# A minibinder for Phycicoccus sirohydrochlorin chelatase

The target is sirohydrochlorin chelatase from Phycicoccus, possibly a single domain of it.

Target sequence: MTAAHALVLVAHGTRSPIGRARVRELVDGVRMLAPHRRVLLAHVDVEEPRVGDLLAHEGESADVVPLFLSAGVHVRQDVLDAARDVHGARVLEHLGMRPVITDLLVEAAQTLRGSGPVVLASAGSSNDRARAEVQALGERLAERLGREVMVGFVGGPGPSVEAAIATASAAEGIVTHLLAPGLFADLVAKHAGAQGIPVTAPLLDTDHGRAAVARDIVAHVAAAV

Starting binder: MKQYLEGFKKYEDDEEELLEAVKEVVLEIYDDEFENEEERDKYRQESFEEVKELLKEEREKEQ

A model of the two together, with the target as the first chain:
């Protein structure tokens, strides 16, 4: 039993002040739900503390939860490497693999009017597997919604958000596949605005999204014992 | 980098913030393309210079 060991949430890192705030509000929600745990926030890059430095400083067992919707090989390996030297540390499944994310995206899409096509807008990745995972998510959303879902990426290879909108041939809205406000969310919103169609908020940009994710993190950690 | 240019505009007057925004994009989109940190750092710097030039060009067009 390790009731006192750390719970380390790992974000990518961002320069967006509002994006930083939303992540920290999620962390606060996790603290409220798990008051007996030392809940800490670390980052892969851009922000401090970095995950490697924070885990080295802890020197004790930790549950590590990557706050990523999508993770390439190097990001996943960086988190695993940082945890390797911490006795009793374990790295849990990143958020993007969790059903709560699919559920939140379905709920967000249900706020969009009509029954016609929508675009699932994701940040993008040079990693083929990461992009394929987003395409598979789009298929699952289409099944759950009974609507056509076209996947588009803000950057990198694969169809752009603009191309996905064009392919949908009258897209009725954009579902945002991003955790927090920031550069990518701004670009997604710009594409929606240019077409005069609605766009859903990033998942942590709502009280509901933050609460749902916080509950899932705590449940996930508790079940993994 | 041109596809992200609108997102970089809010940082155009602060080079340190702009560099960090470029790092964020590289981490999100391109990190898996690099064999090592040296290659990634080179790409980050090249991208930063590209973004600075693109922003300069856009400002000149708007005048």
């Amino acid at each position: 039993m390790t009731a006192a060991h750390a719970l380390v949430l790992v974000a990518h890192g961002t320069r967006s002040p509002i994006g930083r705030a939303r992540v920290r509000e999620l962390v606060d929600g996790v603290r409220m739900l798990a008051p007996h745990r030392r809940v800490l926030l670390a980052h892969v890059d851009v922000e401090e503390p970095r995950v490697g430095d924070l885990l080295a400083h802890e020197g004790e067992s930790a549950d590590v939860v990557p706050l990523f919707l999508s993770a390439g090989v190097h990001v996943r390996q960086d988190v695993l490497d940082a945890a390797r030297d911490v006795h009793g540390a374990r790295v849990l499944e990143h958020l993007g693999m969790r059903p709560v994310i699919t559920d939140l995206l379905v709920e967000a899409a249900q706020t969009l009017r009509g029954s016609g096509p929508v675009v699932l807008a994701s940040a993008g990745s040079s990693n083929d597997r990461a992009r394929a995972e987003v395409q598979a998510l789009g298929e699952r959303l289409a099944e759950r919604l009974g609507r056509e879902v076209m996947v588009g990426f803000v950057g990198g290879p694969g169809p752009s958000v603009e191309a996905a909108i064009a392919t949908a041939s009258a897209a009725e809205g954009i579902v945002t596949h991003l955790l927090a406000p920031g550069l990518f969310a701004d670009l997604v919103a710009k594409h929606a605005g240019a077409q005069g169609i609605p766009v859903t908020a990033p998942l942590l940009d709502t009280d509901h999204g933050r609460a749902a994710v916080a509950r899932d993190i705590v449940a996930h950690v508790a079940a993994a014992v | 980098m041109k596809q992200y240019l609108e997102g970089f505009k809010k940082y155009e007057d602060d080079e340190e913030e702009l560099l960090e925004a470029v790092k964020e994009v590289v981490l999100e989109i391109y990190d898996d393309e690099f064999e090592n940190e040296e290659e990634r750092d080179k790409y980050r710097q090249e991208s930063f210079e590209e973004v600075k030039e693109l922003l300069k060009e856009e400002r000149e067009k708007e005048q």

All structures and binding outcomes here are computed predictions, and none has been checked by experiment.

## Around target Ser126 and Leu183

Q: What does Tyr30Met do in helix 2 of the starting binder, our first working design?

A: The mutant is predicted to bind much more weakly. Tyr30 only grazes target Ser126 and Gly156. Methionine keeps the slight touch on Ser126, while binder Ile29 loses target Ala123. These small changes hardly explain so large a drop, and tyrosine stays.

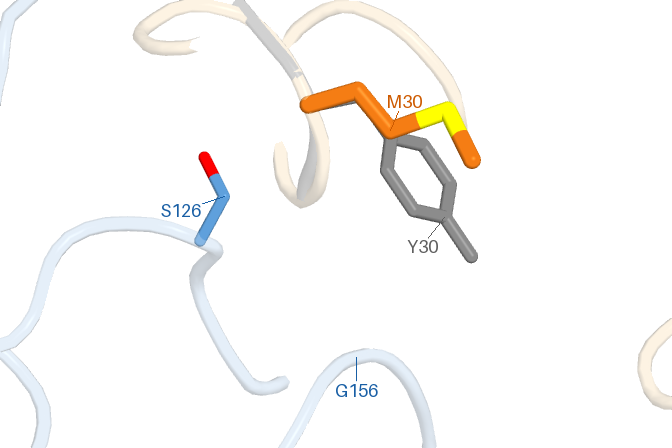
Tyr30Met beside target Ser126 and Gly156, with the old side chain gray, the new one orange and target residues blue. In every panel, a dashed line is a polar contact in that particular model; the text follows the consensus of the predictions, so the two can differ.

Q: How does Gly7Glu, in helix 1, fare?

A: Weaker binding is predicted. Gly7 scarcely reaches target Leu183 and Leu187. Glutamate rests against both, but brings its negative charge near target Asp186, and binder Tyr4 loses target Val154. Repulsion and crowding may both contribute.

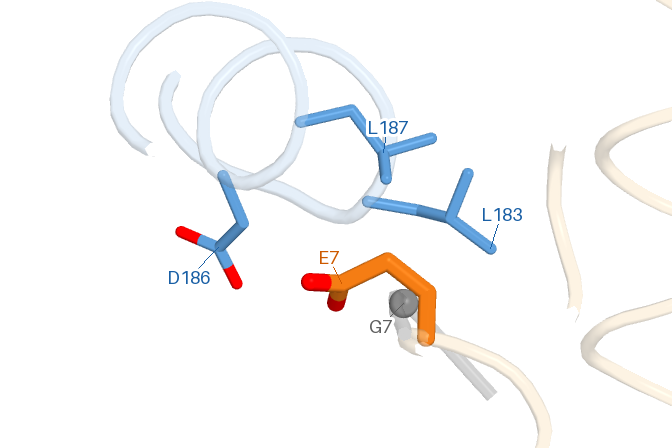
Gly7Glu with target Leu183, Asp186 and Leu187.

Q: What follows from Ala21Gly in helix 2?

A: This mutant is expected to bind more weakly than the working design. Alanine brushes target Arg15 and Leu183, whereas glycine brushes only Arg15. The missing methyl group may matter both as a small hydrophobic contact and because alanine favors a helix more than glycine does.

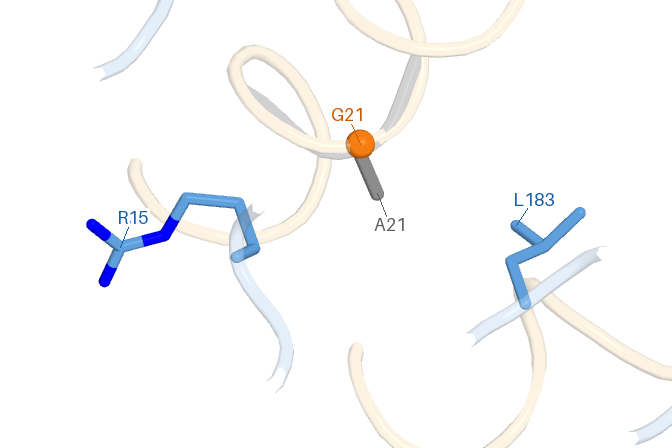
Ala21Gly with target Arg15 and Leu183.

Q: What about Gly7Ile in helix 1?

A: It is predicted to bind far more weakly. Isoleucine fills in against target Leu183 and Leu187, and binder Ile29 and Asp31 gain contacts. However, binder Tyr4 loses target Val154, Phe8 loses Leu183, and Glu24 loses its hydrogen bond to the Arg15 backbone. Even an uncharged side chain here seems to displace its neighbors.

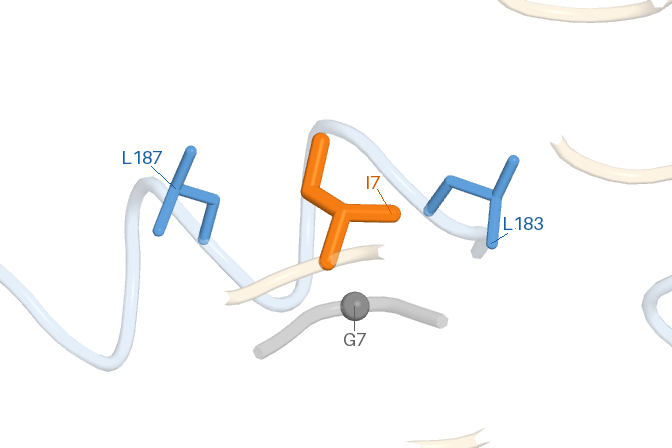
Gly7Ile with target Leu183 and Leu187.

## The C-terminal part of binder helix 2

Q: What happens with Leu27Thr?

A: Predicted binding is about unchanged. Leucine lies against target His12 and Val44, while the smaller, polar threonine hydrogen-bonds to target Asp45 instead. Binder Glu28 also loses its hydrogen bond to His12. The gain and losses may roughly cancel, and the working design keeps leucine.

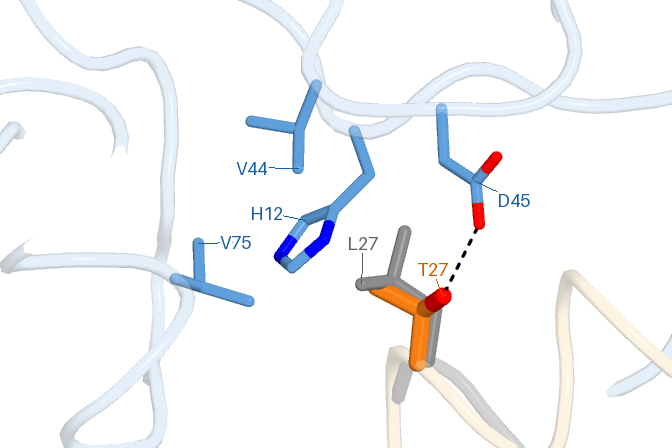
Leu27Thr with target His12, Val44, Asp45 and Val75.

Q: How does Tyr30Leu compare with the working design?

A: Much weaker binding is predicted. Like methionine, leucine grazes target Ser126 but misses Gly156. Binder Asp31 gains a hydrogen bond to the target's Val75 backbone, and Glu24 loses its bond to the Arg15 backbone. Since neither aliphatic replacement substitutes for tyrosine, its ring may support the binder's own shape, though the contacts cannot establish that.

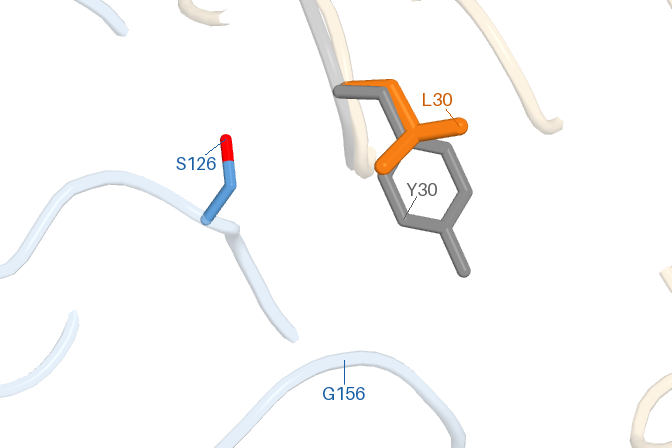
Tyr30Leu with target Ser126 and Gly156.

Q: What is the effect of Asp32Gln?

A: The model has it binding more weakly. Aspartate nestles against target Gly72 and Val73, hydrogen-bonding to Asn127 and to the backbone of Val73 and His74. The longer, neutral glutamine moves over to Ser126 and Asn127, bonding to the Ser126 backbone. A new salt bridge from binder Arg40 to target Asp78 does not compensate. A short carboxylate probably suits the original backbone pocket better.

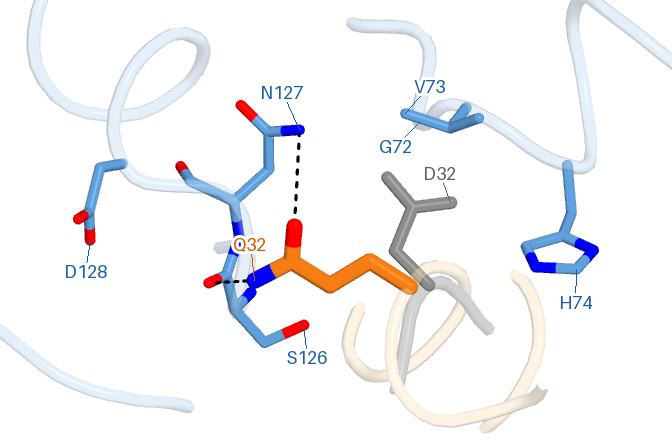
Asp32Gln with target Gly72, Val73, His74, Ser126, Asn127 and Asp128.

## The face toward target Arg15 and Leu183

Q: Where does Ala21Glu, in helix 2, lead?

A: It leads to weaker predicted binding. Glutamate makes fuller contact with target Leu183 than alanine does, but forms no salt bridge with nearby Arg15. Binder Leu27 picks up target Asp45. A charge against leucine is plausibly costly, and with the glycine result this suggests a place for a small, nonpolar side chain.

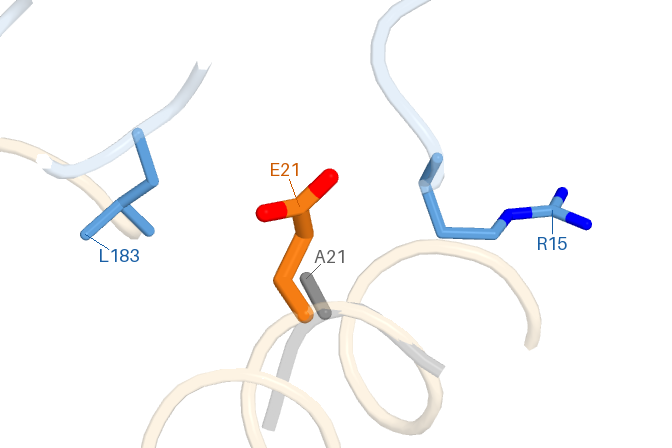
Ala21Glu with target Arg15 and Leu183.

Q: How does helix 1 take Gly7Val?

A: The mutant is expected to bind much more weakly. Valine presses on target Leu183 and Leu187, which glycine only skims. Despite gains at binder Ile29 and Asp31, Tyr4 loses target Val154, Phe8 loses Leu183 and Ile29 loses Ala123. As with isoleucine, there seems to be too little room.

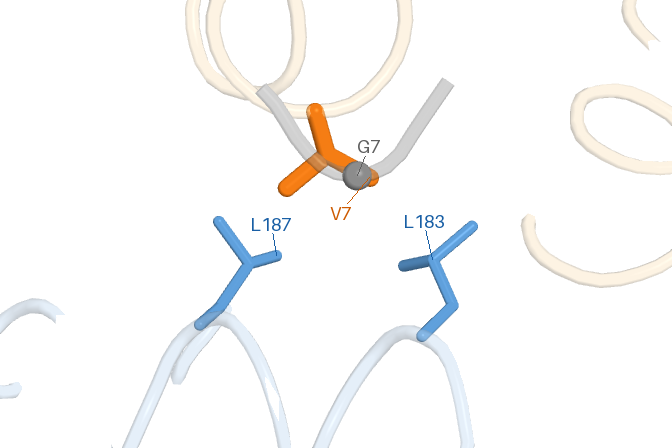
Gly7Val with target Leu183 and Leu187.

Q: What comes of Tyr11Phe in helix 1?

A: The prediction shows essentially no change in binding. Tyrosine lightly touches target Arg15 and Ser16, while phenylalanine lies more firmly along Arg15. The hydroxyl appears dispensable, but removing it brings no clear benefit, so tyrosine remains.

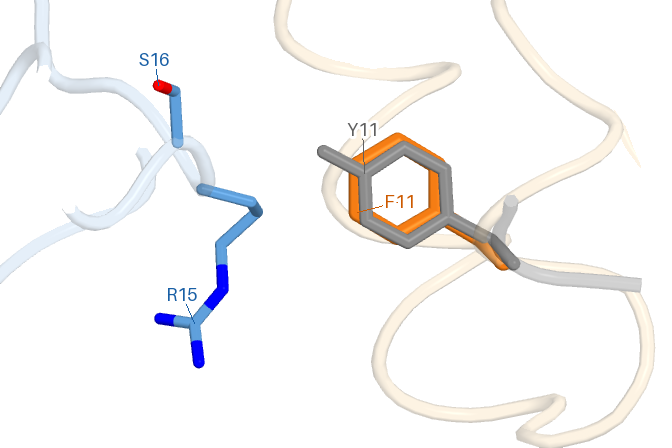
Tyr11Phe with target Arg15 and Ser16.

Q: And Val25Phe in helix 2?

A: Predicted binding becomes far weaker. Both side chains sit against target Leu183 and Phe184, so the ring finds no new partner. Although binder Leu27 and Asp31 gain contacts, Tyr4 loses target Val154, Leu27 loses His12, and Glu24 loses its bond to the Arg15 backbone. The extra bulk probably shifts the binder out of its fit.

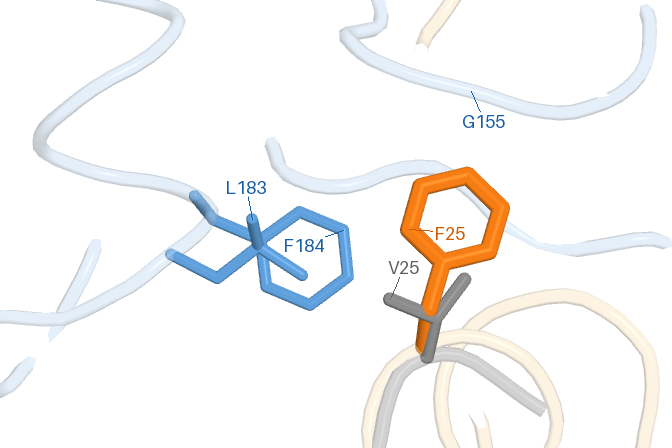
Val25Phe with target Gly155, Leu183 and Phe184.

## Across the site, from target Arg15 to Phe184

Q: What does Glu20Asp do in helix 2?

A: It is predicted to bind more tightly and becomes the working design. Glutamate contacts target Arg15, whereas aspartate contacts both Arg15 and Val46. Binder Leu27 also reaches target Val75. The shorter side chain may let the helix settle more snugly while keeping a negative charge near the arginine.

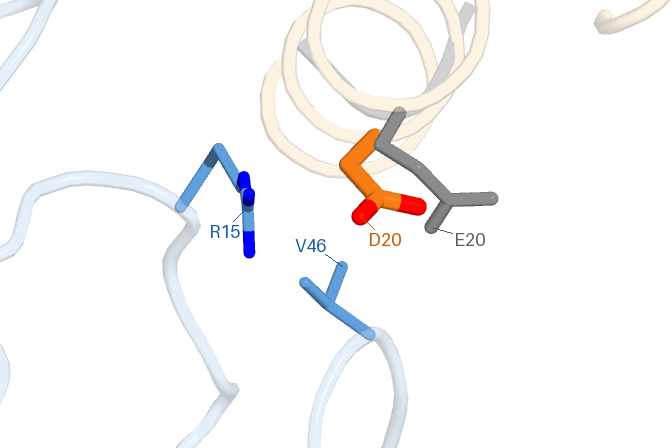
Glu20Asp with target Arg15 and Val46.

Q: How does Gly7Val behave alongside Asp20?

A: Relative to the new working design, it is expected to bind more weakly. Valine again turns slight touches on target Leu183 and Leu187 into full contacts, while binder Tyr4 loses Val154 and Leu187. Every replacement of Gly7 has separated Tyr4 from Val154, which suggests that glycine allows helix 1 a close approach.

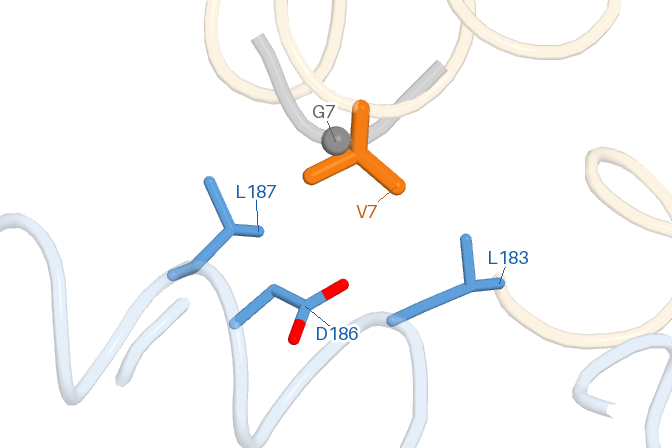
Gly7Val in the Asp20 binder, with target Leu183, Asp186 and Leu187.

Q: What is the result of Phe8Gln in helix 1?

A: A large loss of binding strength is predicted. Phenylalanine leans on target Leu183, which polar glutamine hardly reaches. Binder Leu5 takes up contact with that leucine, but Val25 loses it, Glu6 no longer lies against target Lys190, and the salt bridge from Lys10 to target Asp186 breaks. The ring likely helps seat helix 1.

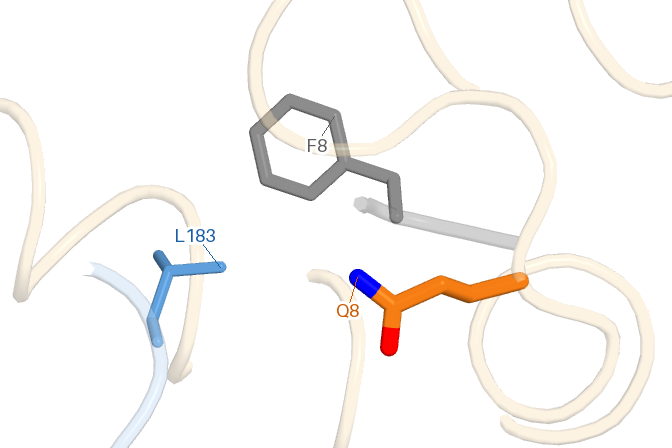
Phe8Gln near target Leu183, with the old binder laid onto the new pose.

Q: What happens with Glu28Val in helix 2?

A: Tighter binding is predicted, and the replacement joins Asp20 in the working design. Glutamate lies against target Ala123 and Phe184, and the hydrogen bond it made to His12 in the starting binder is already absent. Valine fits against His12 and Phe184. A compact hydrophobic group probably suits these rings better than a carboxylate without a bonding partner.

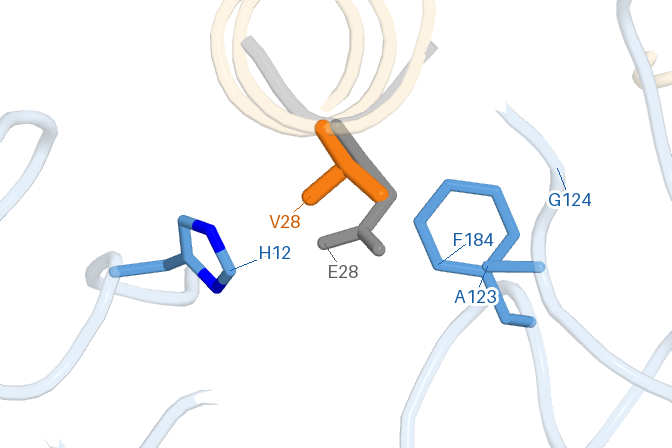
Glu28Val with target His12, Ala123, Gly124 and Phe184.

Q: What does Glu17Asp change in helix 2?

A: The mutant is predicted to bind about as tightly as the working design. Either acid lies along target Arg15 and forms a salt bridge with it, so length seems to matter little here. Binder Phe34 loses a backbone hydrogen bond to target His74 without evident cost. Glutamate is retained.

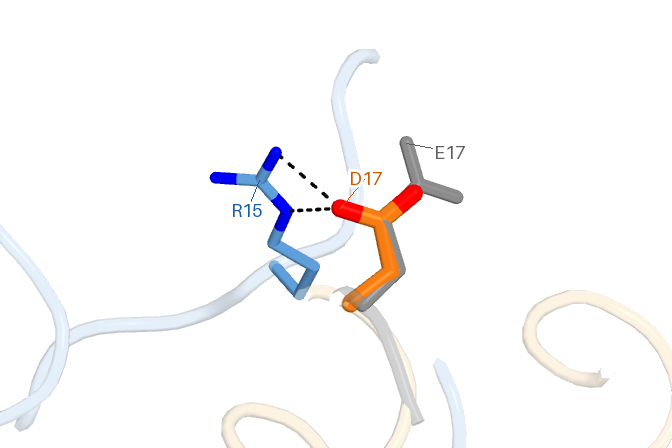
Glu17Asp with target Arg15.

## The whole interface

The best design carries Glu20Asp and Glu28Val. It is predicted to bind more tightly than the starting binder, with a confidently modelled interface.

Final binder: MKQYLEGFKKYEDDEEELLDAVKEVVLVIYDDEFENEEERDKYRQESFEEVKELLKEEREKEQ

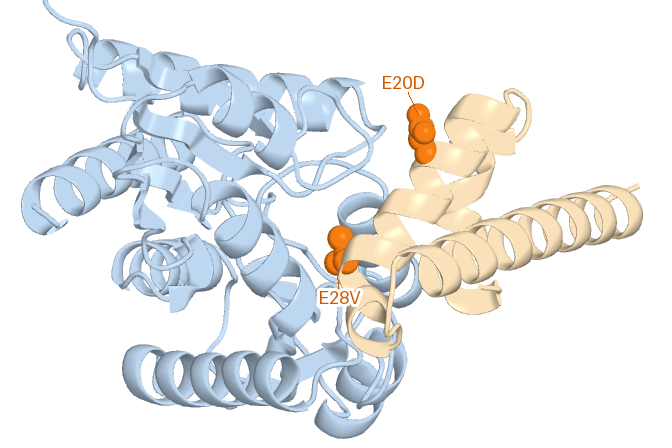
The final complex, with the target pale blue, the binder pale orange and the side chains that differ from the start as orange spheres.

Q: What does this target want from a binder?

A: The predictions favor a close hydrophobic fit around target Leu183, Phe184 and Leu187. Binder Phe8 and Val25 cover Leu183, Val28 sits against Phe184 and His12, and the unvaried Tyr4 and Ile29 reach the loop around Gly155. Small residues, Gly7 and Ala21, appear to leave room for that fit.

On the polar side, the predictions favor short aspartates at binder position 20, beside target Arg15 and Val46, and at 32, against the Val73 and His74 backbone. Binder Glu24 hydrogen-bonds to target Thr14 and Arg15, while Lys10 and Arg44 pair with target Asp186 and Asp45, though none of these was varied. Position 17 accepts either acid, 11 either tyrosine or phenylalanine, and 27 either leucine or threonine.

The predictions argue against adding a side chain at binder position 7, a bulky ring at 25, glycine or glutamate at 21, and glutamine at 8 or 32. They also favor keeping Tyr30, however little of the target it touches.